# Fitting a nanobody to a HicB-like antitoxin domain

The surface covered by this nanobody lay on a HicB-like antitoxin domain-containing protein. It combined β-strands bearing aromatic and polar side chains, their neighboring loops, and one face of a helix. All structures and binding effects described here were computed, and none was measured.

Target sequence: MKKLLIEVVLEKDRDGYFAYCPTLQGCYTQGKTYEAAIVAIKDAIRLHLDDRRATHQALPAPESISVTTLELAV

Starting nanobody: EVQLVESGGGLVQPGRSLTLSCAASGFTVSSSIMGWYRQAPGKQRELVAAIVGSHLDYADSVKGRFTISRDNAKNSIYLQMNSLRPEDTALYYCARRIYEDGYFVDVWGQGTQVTVSS

Here is the predicted structure of the unmutated complex.
Amino acid sequence: MKKLLIEVVLEKDRDGYFAYCPTLQGCYTQGKTYEAAIVAIKDAIRLHLDDRRATHQALPAPESISVTTLELAV
Amino acid sequence: EVQLVESGGGLVQPGRSLTLSCAASGFTVSSSIMGWYRQAPGKQRELVAAIVGSHLDYADSVKGRFTISRDNAKNSIYLQMNSLRPEDTALYYCARRIYEDGYFVDVWGQGTQVTVSS
Repeated sequence: MKKLLIEVVLEKDRDGYFAYCPTLQGCYTQGKTYEAAIVAIKDAIRLHLDDRRATHQALPAPESISVTTLELAV
Repeated sequence: EVQLVESGGGLVQPGRSLTLSCAASGFTVSSSIMGWYRQAPGKQRELVAAIVGSHLDYADSVKGRFTISRDNAKNSIYLQMNSLRPEDTALYYCARRIYEDGYFVDVWGQGTQVTVSS
């Protein structure tokens, strides 16, 4: 099985980090640190991908992913 | 100490609207992964909507009809249900999702019944 590219979003607040995977519905978690949130979302993604394979659903397979954050004056 | 109390369920006609409320105590909803789940008789519990920080997630079957929201001052989440259908009939649960030691742990309320029937 090849390596899979999948994007995640982390959102920091006062209490730590939320993490979610936009392409997998229900794939979200939290962690007190950036690193803990990354470990947690990897586990959540693995569970979701395993479920998709067991139910014969398509898996995402992009060649590359680019994400950026813009700061805009409003 | 942690409690989730749902309210707002009832019997309504198809096409009508209903608002569910979930009051939380023992933790802060704004810093938590919160969601609404439902279970119809003979079916598995399924996600309806979740709020994760600023991110909102909806099941495909309810997109455009249901809206999840959060009121931080009241430490509560809500589910606005519009254009209700008979297939929306279910016991609706408020839930807090936690990730611990490699596992997801859910804290559930008692549920509130929504029945959509003529």

Numbering runs sequentially along each chain rather than by an antibody scheme. Every substitution was made in the nanobody, and each variant was compared with the template, the best design up to that point.

## 1. I33Q + R97Q

In CDR1, Ile33 rested against target Phe18, Tyr28 and Thr29, while Arg97 in CDR3 grazed target Gly26 and Gln30. Predicted affinity was about the same, so the template was kept. Gln33 hydrogen-bonded to target Gln30 but left both rings, and Gln97 brushed target Tyr28. Polar gains may have balanced the lost packing.

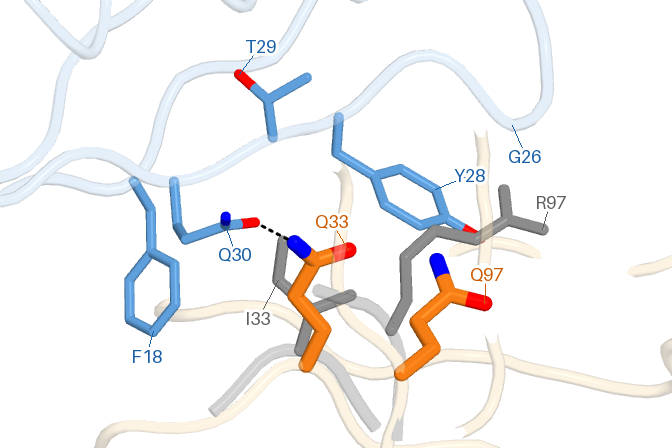
I33Q + R97Q, with old side chains gray, new ones orange, and target residues including Phe18, Tyr28 and Gln30 blue. Throughout, dashed lines are the polar contacts of just the one model drawn; some don't hold up in repeat predictions, and the text doesn't count them.

## 2. G53N + H55Y

In CDR2, Gly53 scarcely reached target Glu11 and Phe18, and His55 lay against target Tyr20. The variant was predicted to bind more tightly and became the template. Asn53 met both Glu11 and Phe18 and hydrogen-bonded to the glutamate, while Tyr55 kept the Tyr20 contact. The amide probably filled unused space, although neither substitution was tested alone.

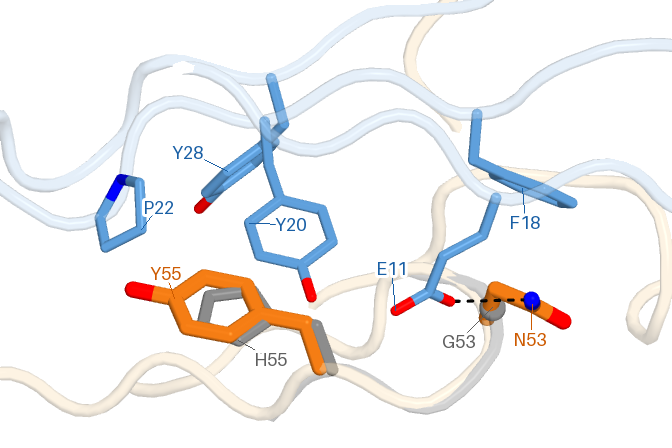
G53N + H55Y beside target Glu11, Phe18 and Tyr20.

## 3. S31T + I33L

Ser31 hydrogen-bonded to target Asp15 and, through its backbone, target Gln30, while Ile33 covered target Phe18 and Tyr28 through Gln30. The variant scored far below the template and could not be placed reliably on the target. Both changes were chemically conservative, suggesting that exact shape mattered here.

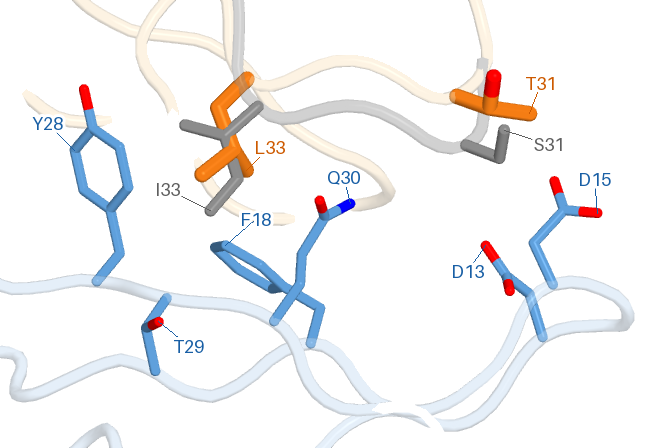
S31T + I33L near target Asp15, Phe18 and Tyr28.

## 4. S32T + I33L + A50K

Ser32 skimmed target Phe18 and Gln30, and both Ile33 and Ala50 contacted target Tyr28. Predicted affinity fell sharply, with no dependable binding geometry. Lysine may have been too long and charged for an alanine's space, but I33L, shared with variant 3, was also suspect.

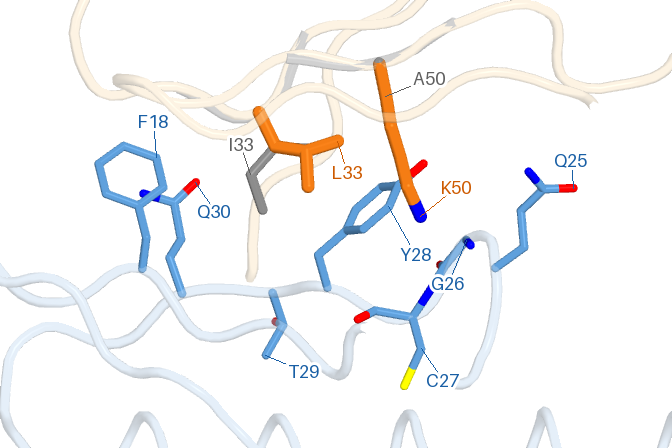
I33L and A50K overlaid on the template's pose, near target Phe18 and Tyr28.

## 5. S31R + N53D

Ser31 and Asn53 hydrogen-bonded to target Asp15 and Glu11, respectively. This pair was predicted to diminish binding greatly. Arg31 formed a salt bridge with Glu11 instead of contacting Asp15, and Asp53 moved against target Tyr28. Repulsion between the new aspartate and Glu11 may have encouraged the shift, which the salt bridge apparently could not repay.

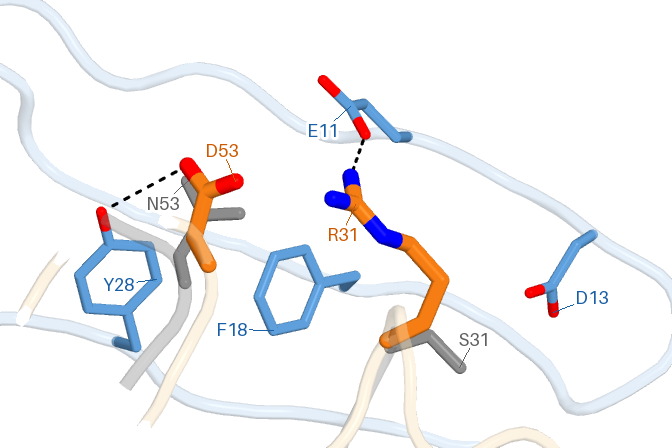
S31R + N53D near target Glu11, Phe18 and Tyr28, with the template overlaid on the variant's pose.

## 6. Y55R + F104D

Tyr55 leaned on target Tyr20, and Phe104 on Ala44 and Leu47 of the target helix. The variant was inferior by the score. Arg55 kept the Tyr20 contact and added a salt bridge to target Glu11, whereas Asp104 left the helix to hydrogen-bond with target Thr29. Lost hydrophobic contact plausibly outweighed the polar gains.

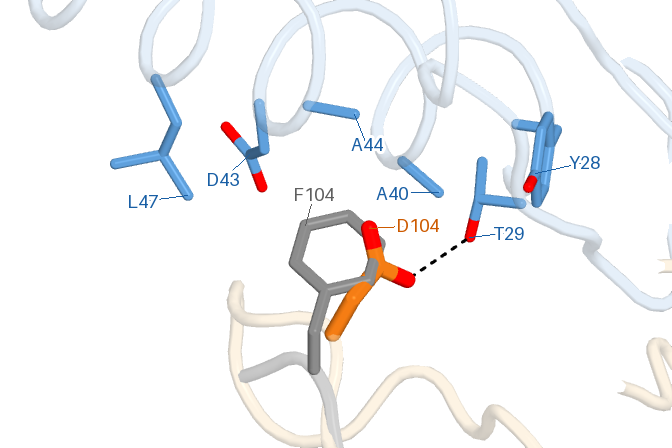
F104D with target Thr29, Ala44 and Leu47.

## 7. Y55H + F104E

The same two rings, lying against target Tyr20 and the helix, were replaced again. Binding was predicted to be weaker. His55 still met Tyr20, but Glu104 found no stable partner, and binder Tyr99 lost its contacts with target Asp43. A carboxylate probably suited the nonpolar patch poorly, though restoring histidine may also have contributed.

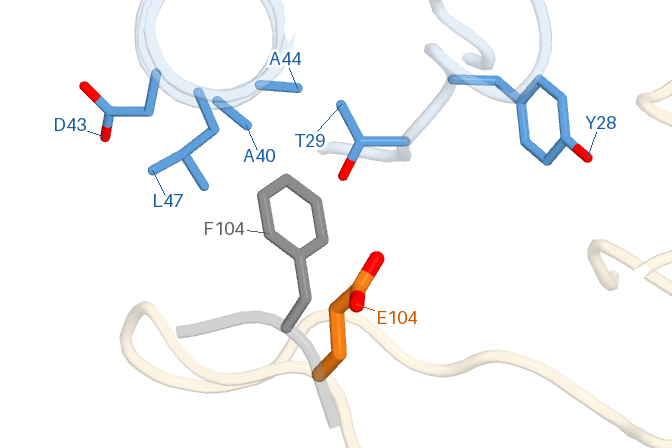
F104E with target Asp43, Ala44 and Leu47.

## 8. Y55Q + R97K

Tyr55 adjoined target Tyr20, and Arg97 hydrogen-bonded to the backbone of target Gly26. Predicted affinity fell. Gln55 stayed against Tyr20 and bonded to target Glu11, while Lys97 lost the backbone bond. Either that loss or removal of the aromatic ring could have been responsible.

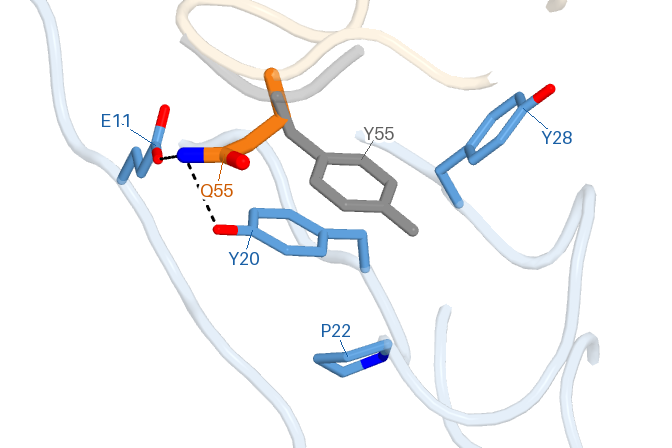
Y55Q beside target Glu11 and Tyr20.

## 9. V52L + N53F

Val52 sat against target Phe18 and Tyr28, next to the bond between Asn53 and target Glu11. The variant was far inferior by the score, and its placement was uncertain. Two larger side chains may have crowded the site, and phenylalanine could not supply the amide's hydrogen bond.

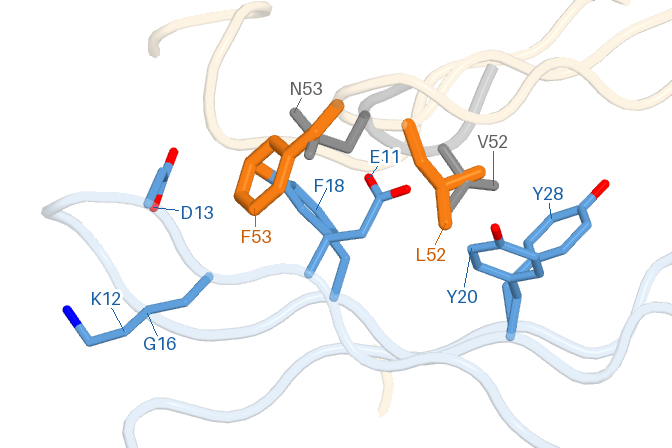
V52L + N53F among target Glu11, Phe18 and Tyr28.

## 10. R97Q + D101G

Arg97 bonded to the backbone of target Gly26, whereas Asp101 had no consistent partner. The substitutions were predicted to boost binding, and both entered the template. Gln97 and Gly101 made only glancing contacts. Binder Tyr99 gained contacts with target Thr29 and Ala44, while binder Phe104 left the helix. Removing a charge near target Asp43, or adding flexibility, may have let CDR3 settle differently.

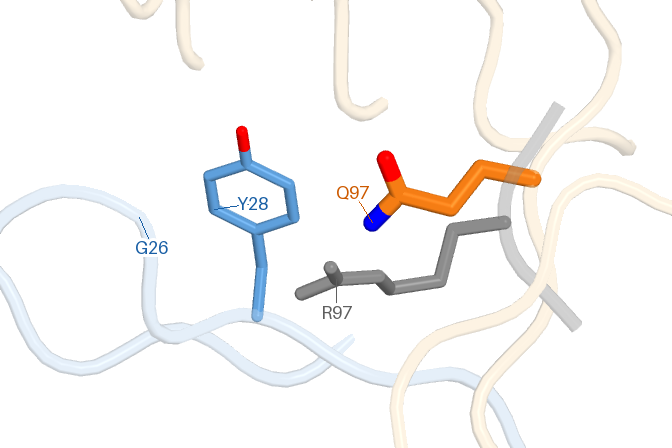
R97Q near target Gly26 and Tyr28.

## 11. D57T + Y99R

Asp57 hydrogen-bonded to target Tyr28, and Tyr99 engaged target Thr29, Gln30, Asp43, Ala44 and Leu47. Predicted affinity fell steeply, and no trustworthy complex emerged. Two well-connected residues had changed together, so the loss could not be assigned to either.

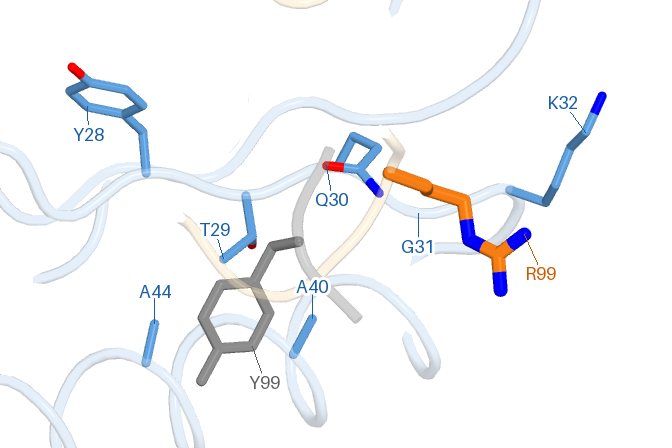
Y99R overlaid on the template's pose, near target Thr29, Gln30 and Ala44.

## 12. S32N + E100V

Ser32 lightly contacted target Phe18, and Glu100 had no lasting contact. The variant scored about level with the template and was not retained. Asn32 remained peripheral and Val100 unengaged, consistent with the neutral result, although binder Tyr103 gained a hydrogen bond to the backbone of target Tyr28.

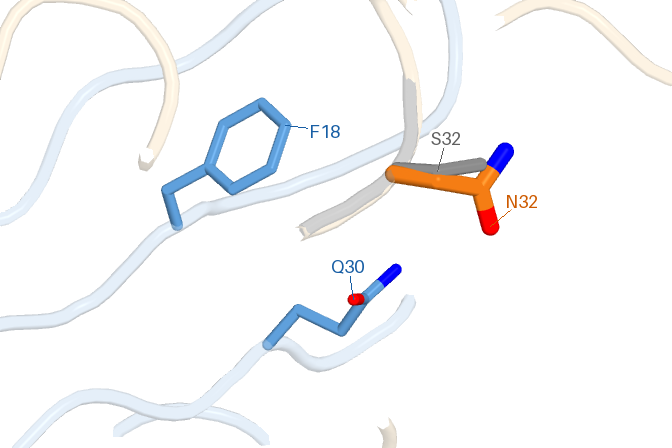
S32N beside target Phe18 and Gln30.

## 13. S32N + Y99G + Y103E

Ser32 lay at the edge of target Phe18, Tyr99 spanned the target's strand and helix, and Tyr103 hydrogen-bonded to target His48 and the Gly26 backbone. This combination was superior by the score and became the template.

Glu103 contacted target Ala44 and bonded to His48, while Asn32 and Gly99 made only faint contacts. Binder Gln97 now bonded to the backbone of target Tyr28, and binder Tyr55 reached target Pro22. In this complex, binder Gly101 shared a backbone-to-backbone hydrogen bond with target Gln30. Removing two bulky rings may have let the loop lie closer to the strand. Even a residue as rich in contacts as Tyr99 was replaceable in the right company.

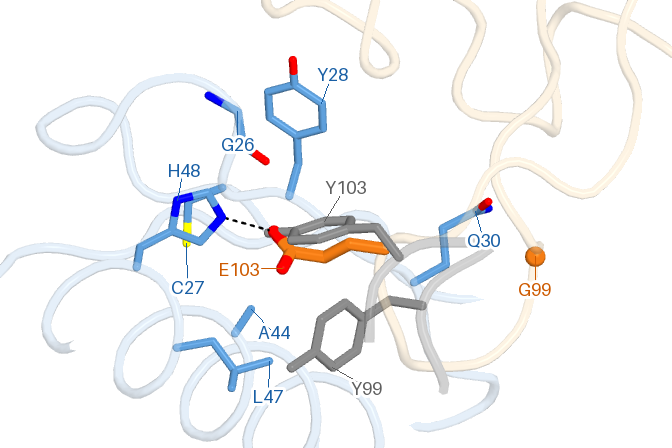
Y99G and Y103E with target Gln30, Ala44 and His48.

## 14. G101D + E103K

Gly101 paired with the backbone of target Gln30, and Glu103 bonded to target His48. The variant was predicted to bind much more weakly and had no well-defined placement. Aspartate may have disturbed the backbone pairing, and the charge reversal may have cost the histidine bond.

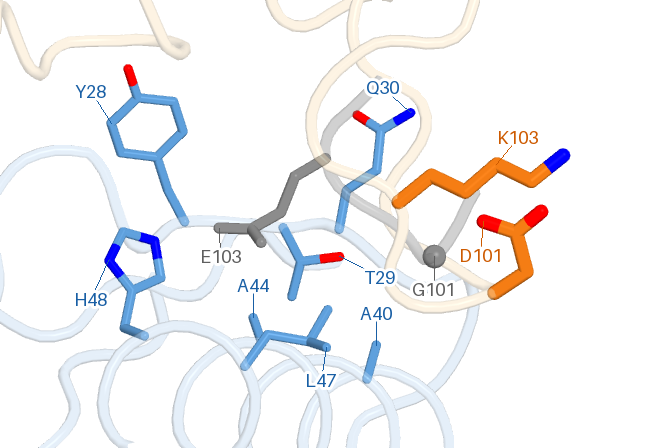
G101D + E103K near target Gln30, Ala44 and His48.

## 15. N32S + Q97W + G99Y

Asn32 and Gly99 both grazed target Gln30, while Gln97 bonded to the backbone of target Tyr28. The result scored far below the template. Trp97 lay against Tyr28 and Tyr99 against target Asp43, but the target-backbone bonds from positions 97 and 101 disappeared. The added bulk probably displaced the loop.

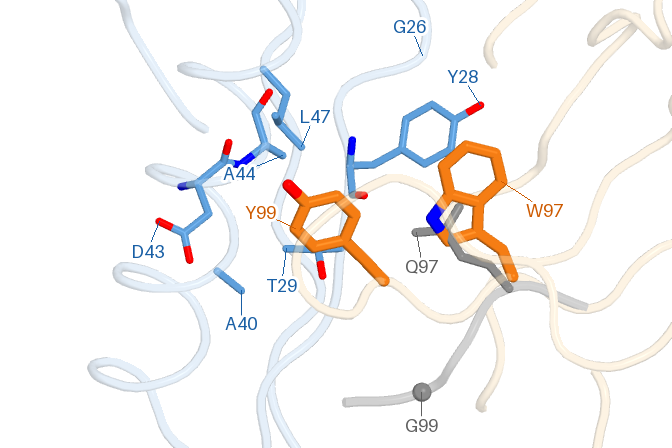
Q97W and G99Y near target Tyr28 and Asp43, with the template overlaid on the variant's pose.

## 16. N32K + G101H + E103H

Asn32 skimmed target Phe18 and Gln30, Gly101 held the Gln30 backbone, and Glu103 met target Ala44 and His48. The substitutions were predicted to diminish binding. Lys32 stayed marginal, His101 lost the backbone pairing, and His103 had no persistent partner. Binder Ser31 also lost its bond to target Asp15. Together these losses offered a likely explanation.

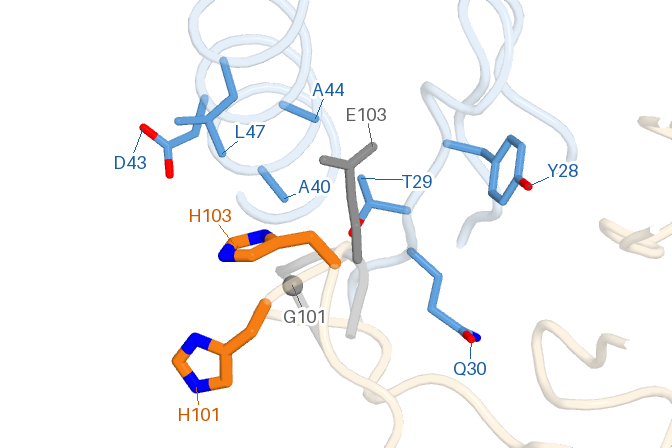
G101H and E103H with target Thr29, Gln30 and Ala44.

## 17. S54Y + G101I

Ser54 bonded to target Glu11 through both backbone and side chain, and Gly101 paired with target Gln30. Predicted affinity fell greatly, leaving the binding geometry unresolved. Large side chains may have obstructed either close approach.

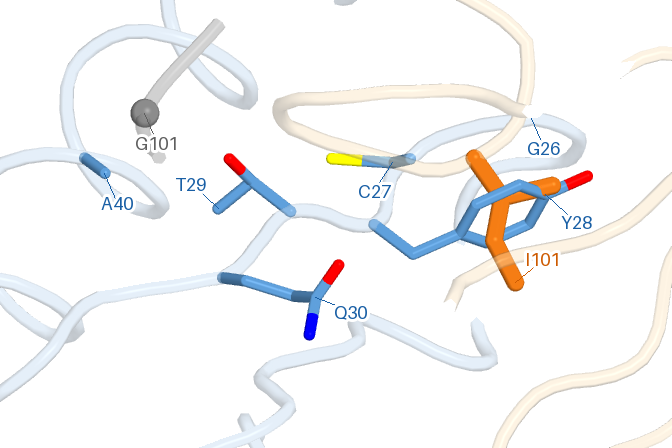
G101I overlaid on the template's pose, near target Thr29 and Gln30.

## 18. S31Y + I33P + A59F

Ser31 bonded to target Asp15 and Gln30, Ile33 covered target Phe18 and Tyr28, and Ala59 just reached target Gln25. By the score the variant was far inferior, and it could not be positioned with confidence. Proline may have distorted the backbone at a central contact, although the two new rings could also have interfered.

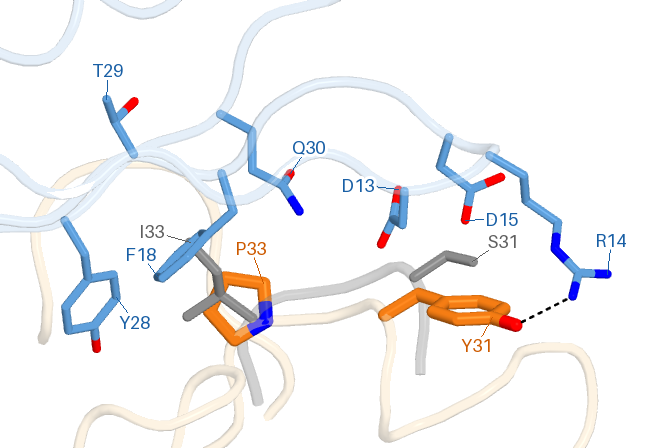
S31Y and I33P near target Asp15, Phe18 and Tyr28.

## 19. S54R + A59Y + G99N

Ser54 hydrogen-bonded to target Glu11, while Ala59 and Gly99 brushed target Gln25 and Gln30, respectively. Much weaker binding was predicted. Arg54 formed a salt bridge with Glu11, Asn99 bonded to target Thr29, and Tyr59 remained peripheral. However, binder Gly101 lost its backbone pairing, and contacts with target Pro22 and Lys32 vanished. As in variant 15, a side chain at position 99 may have unsettled the loop.

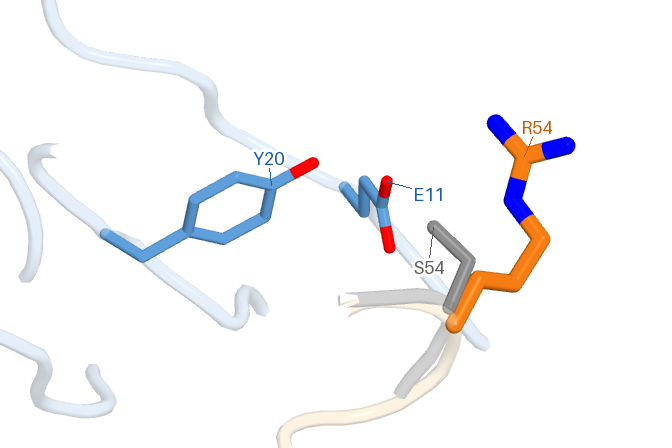
S54R beside target Glu11 and Tyr20.

## What the target wants from a binder

The best design was variant 13, which scored far above the starting nanobody and had a confidently predicted interface. It carried S32N + G53N + H55Y + R97Q + Y99G + D101G + Y103E.

Final nanobody: EVQLVESGGGLVQPGRSLTLSCAASGFTVSSNIMGWYRQAPGKQRELVAAIVNSYLDYADSVKGRFTISRDNAKNSIYLQMNSLRPEDTALYYCARQIGEGGEFVDVWGQGTQVTVSS

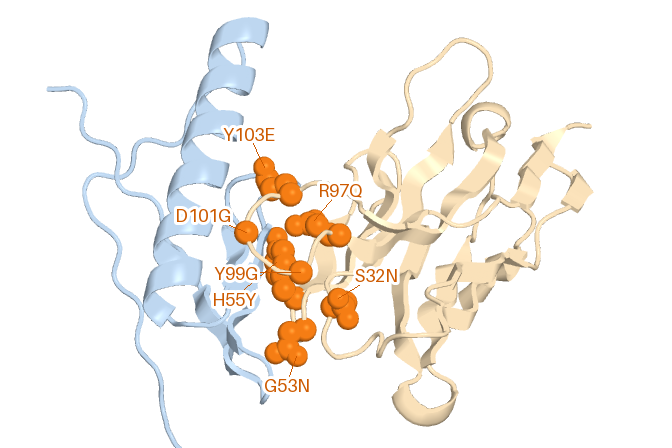
The final complex, with the target pale blue, the nanobody pale orange, and side chains that differ from the start as orange spheres.

The predictions favored compact nonpolar side chains, binder Ile33, Ala50 and Val52, over the patch formed by target Phe18 and Tyr28, with binder Tyr55 against target Tyr20. Around this core, they favored small neutral hydrogen-bond donors: Ser31 for target Asp15, and Asn53 and Ser54 for target Glu11. Binder Asp57 added bonds to target Gly26 and Tyr28.

In CDR3, they favored a slim loop, with glycines at 99 and 101, Gln97 bonding to the target strand, and Glu103 reaching target His48. They disfavored extra bulk in the core, changes that broke the backbone pairing with target Gln30, and all the variants that offered target Glu11 an arginine salt bridge. Because substitutions were always made in groups, these preferences at individual positions remain inferences.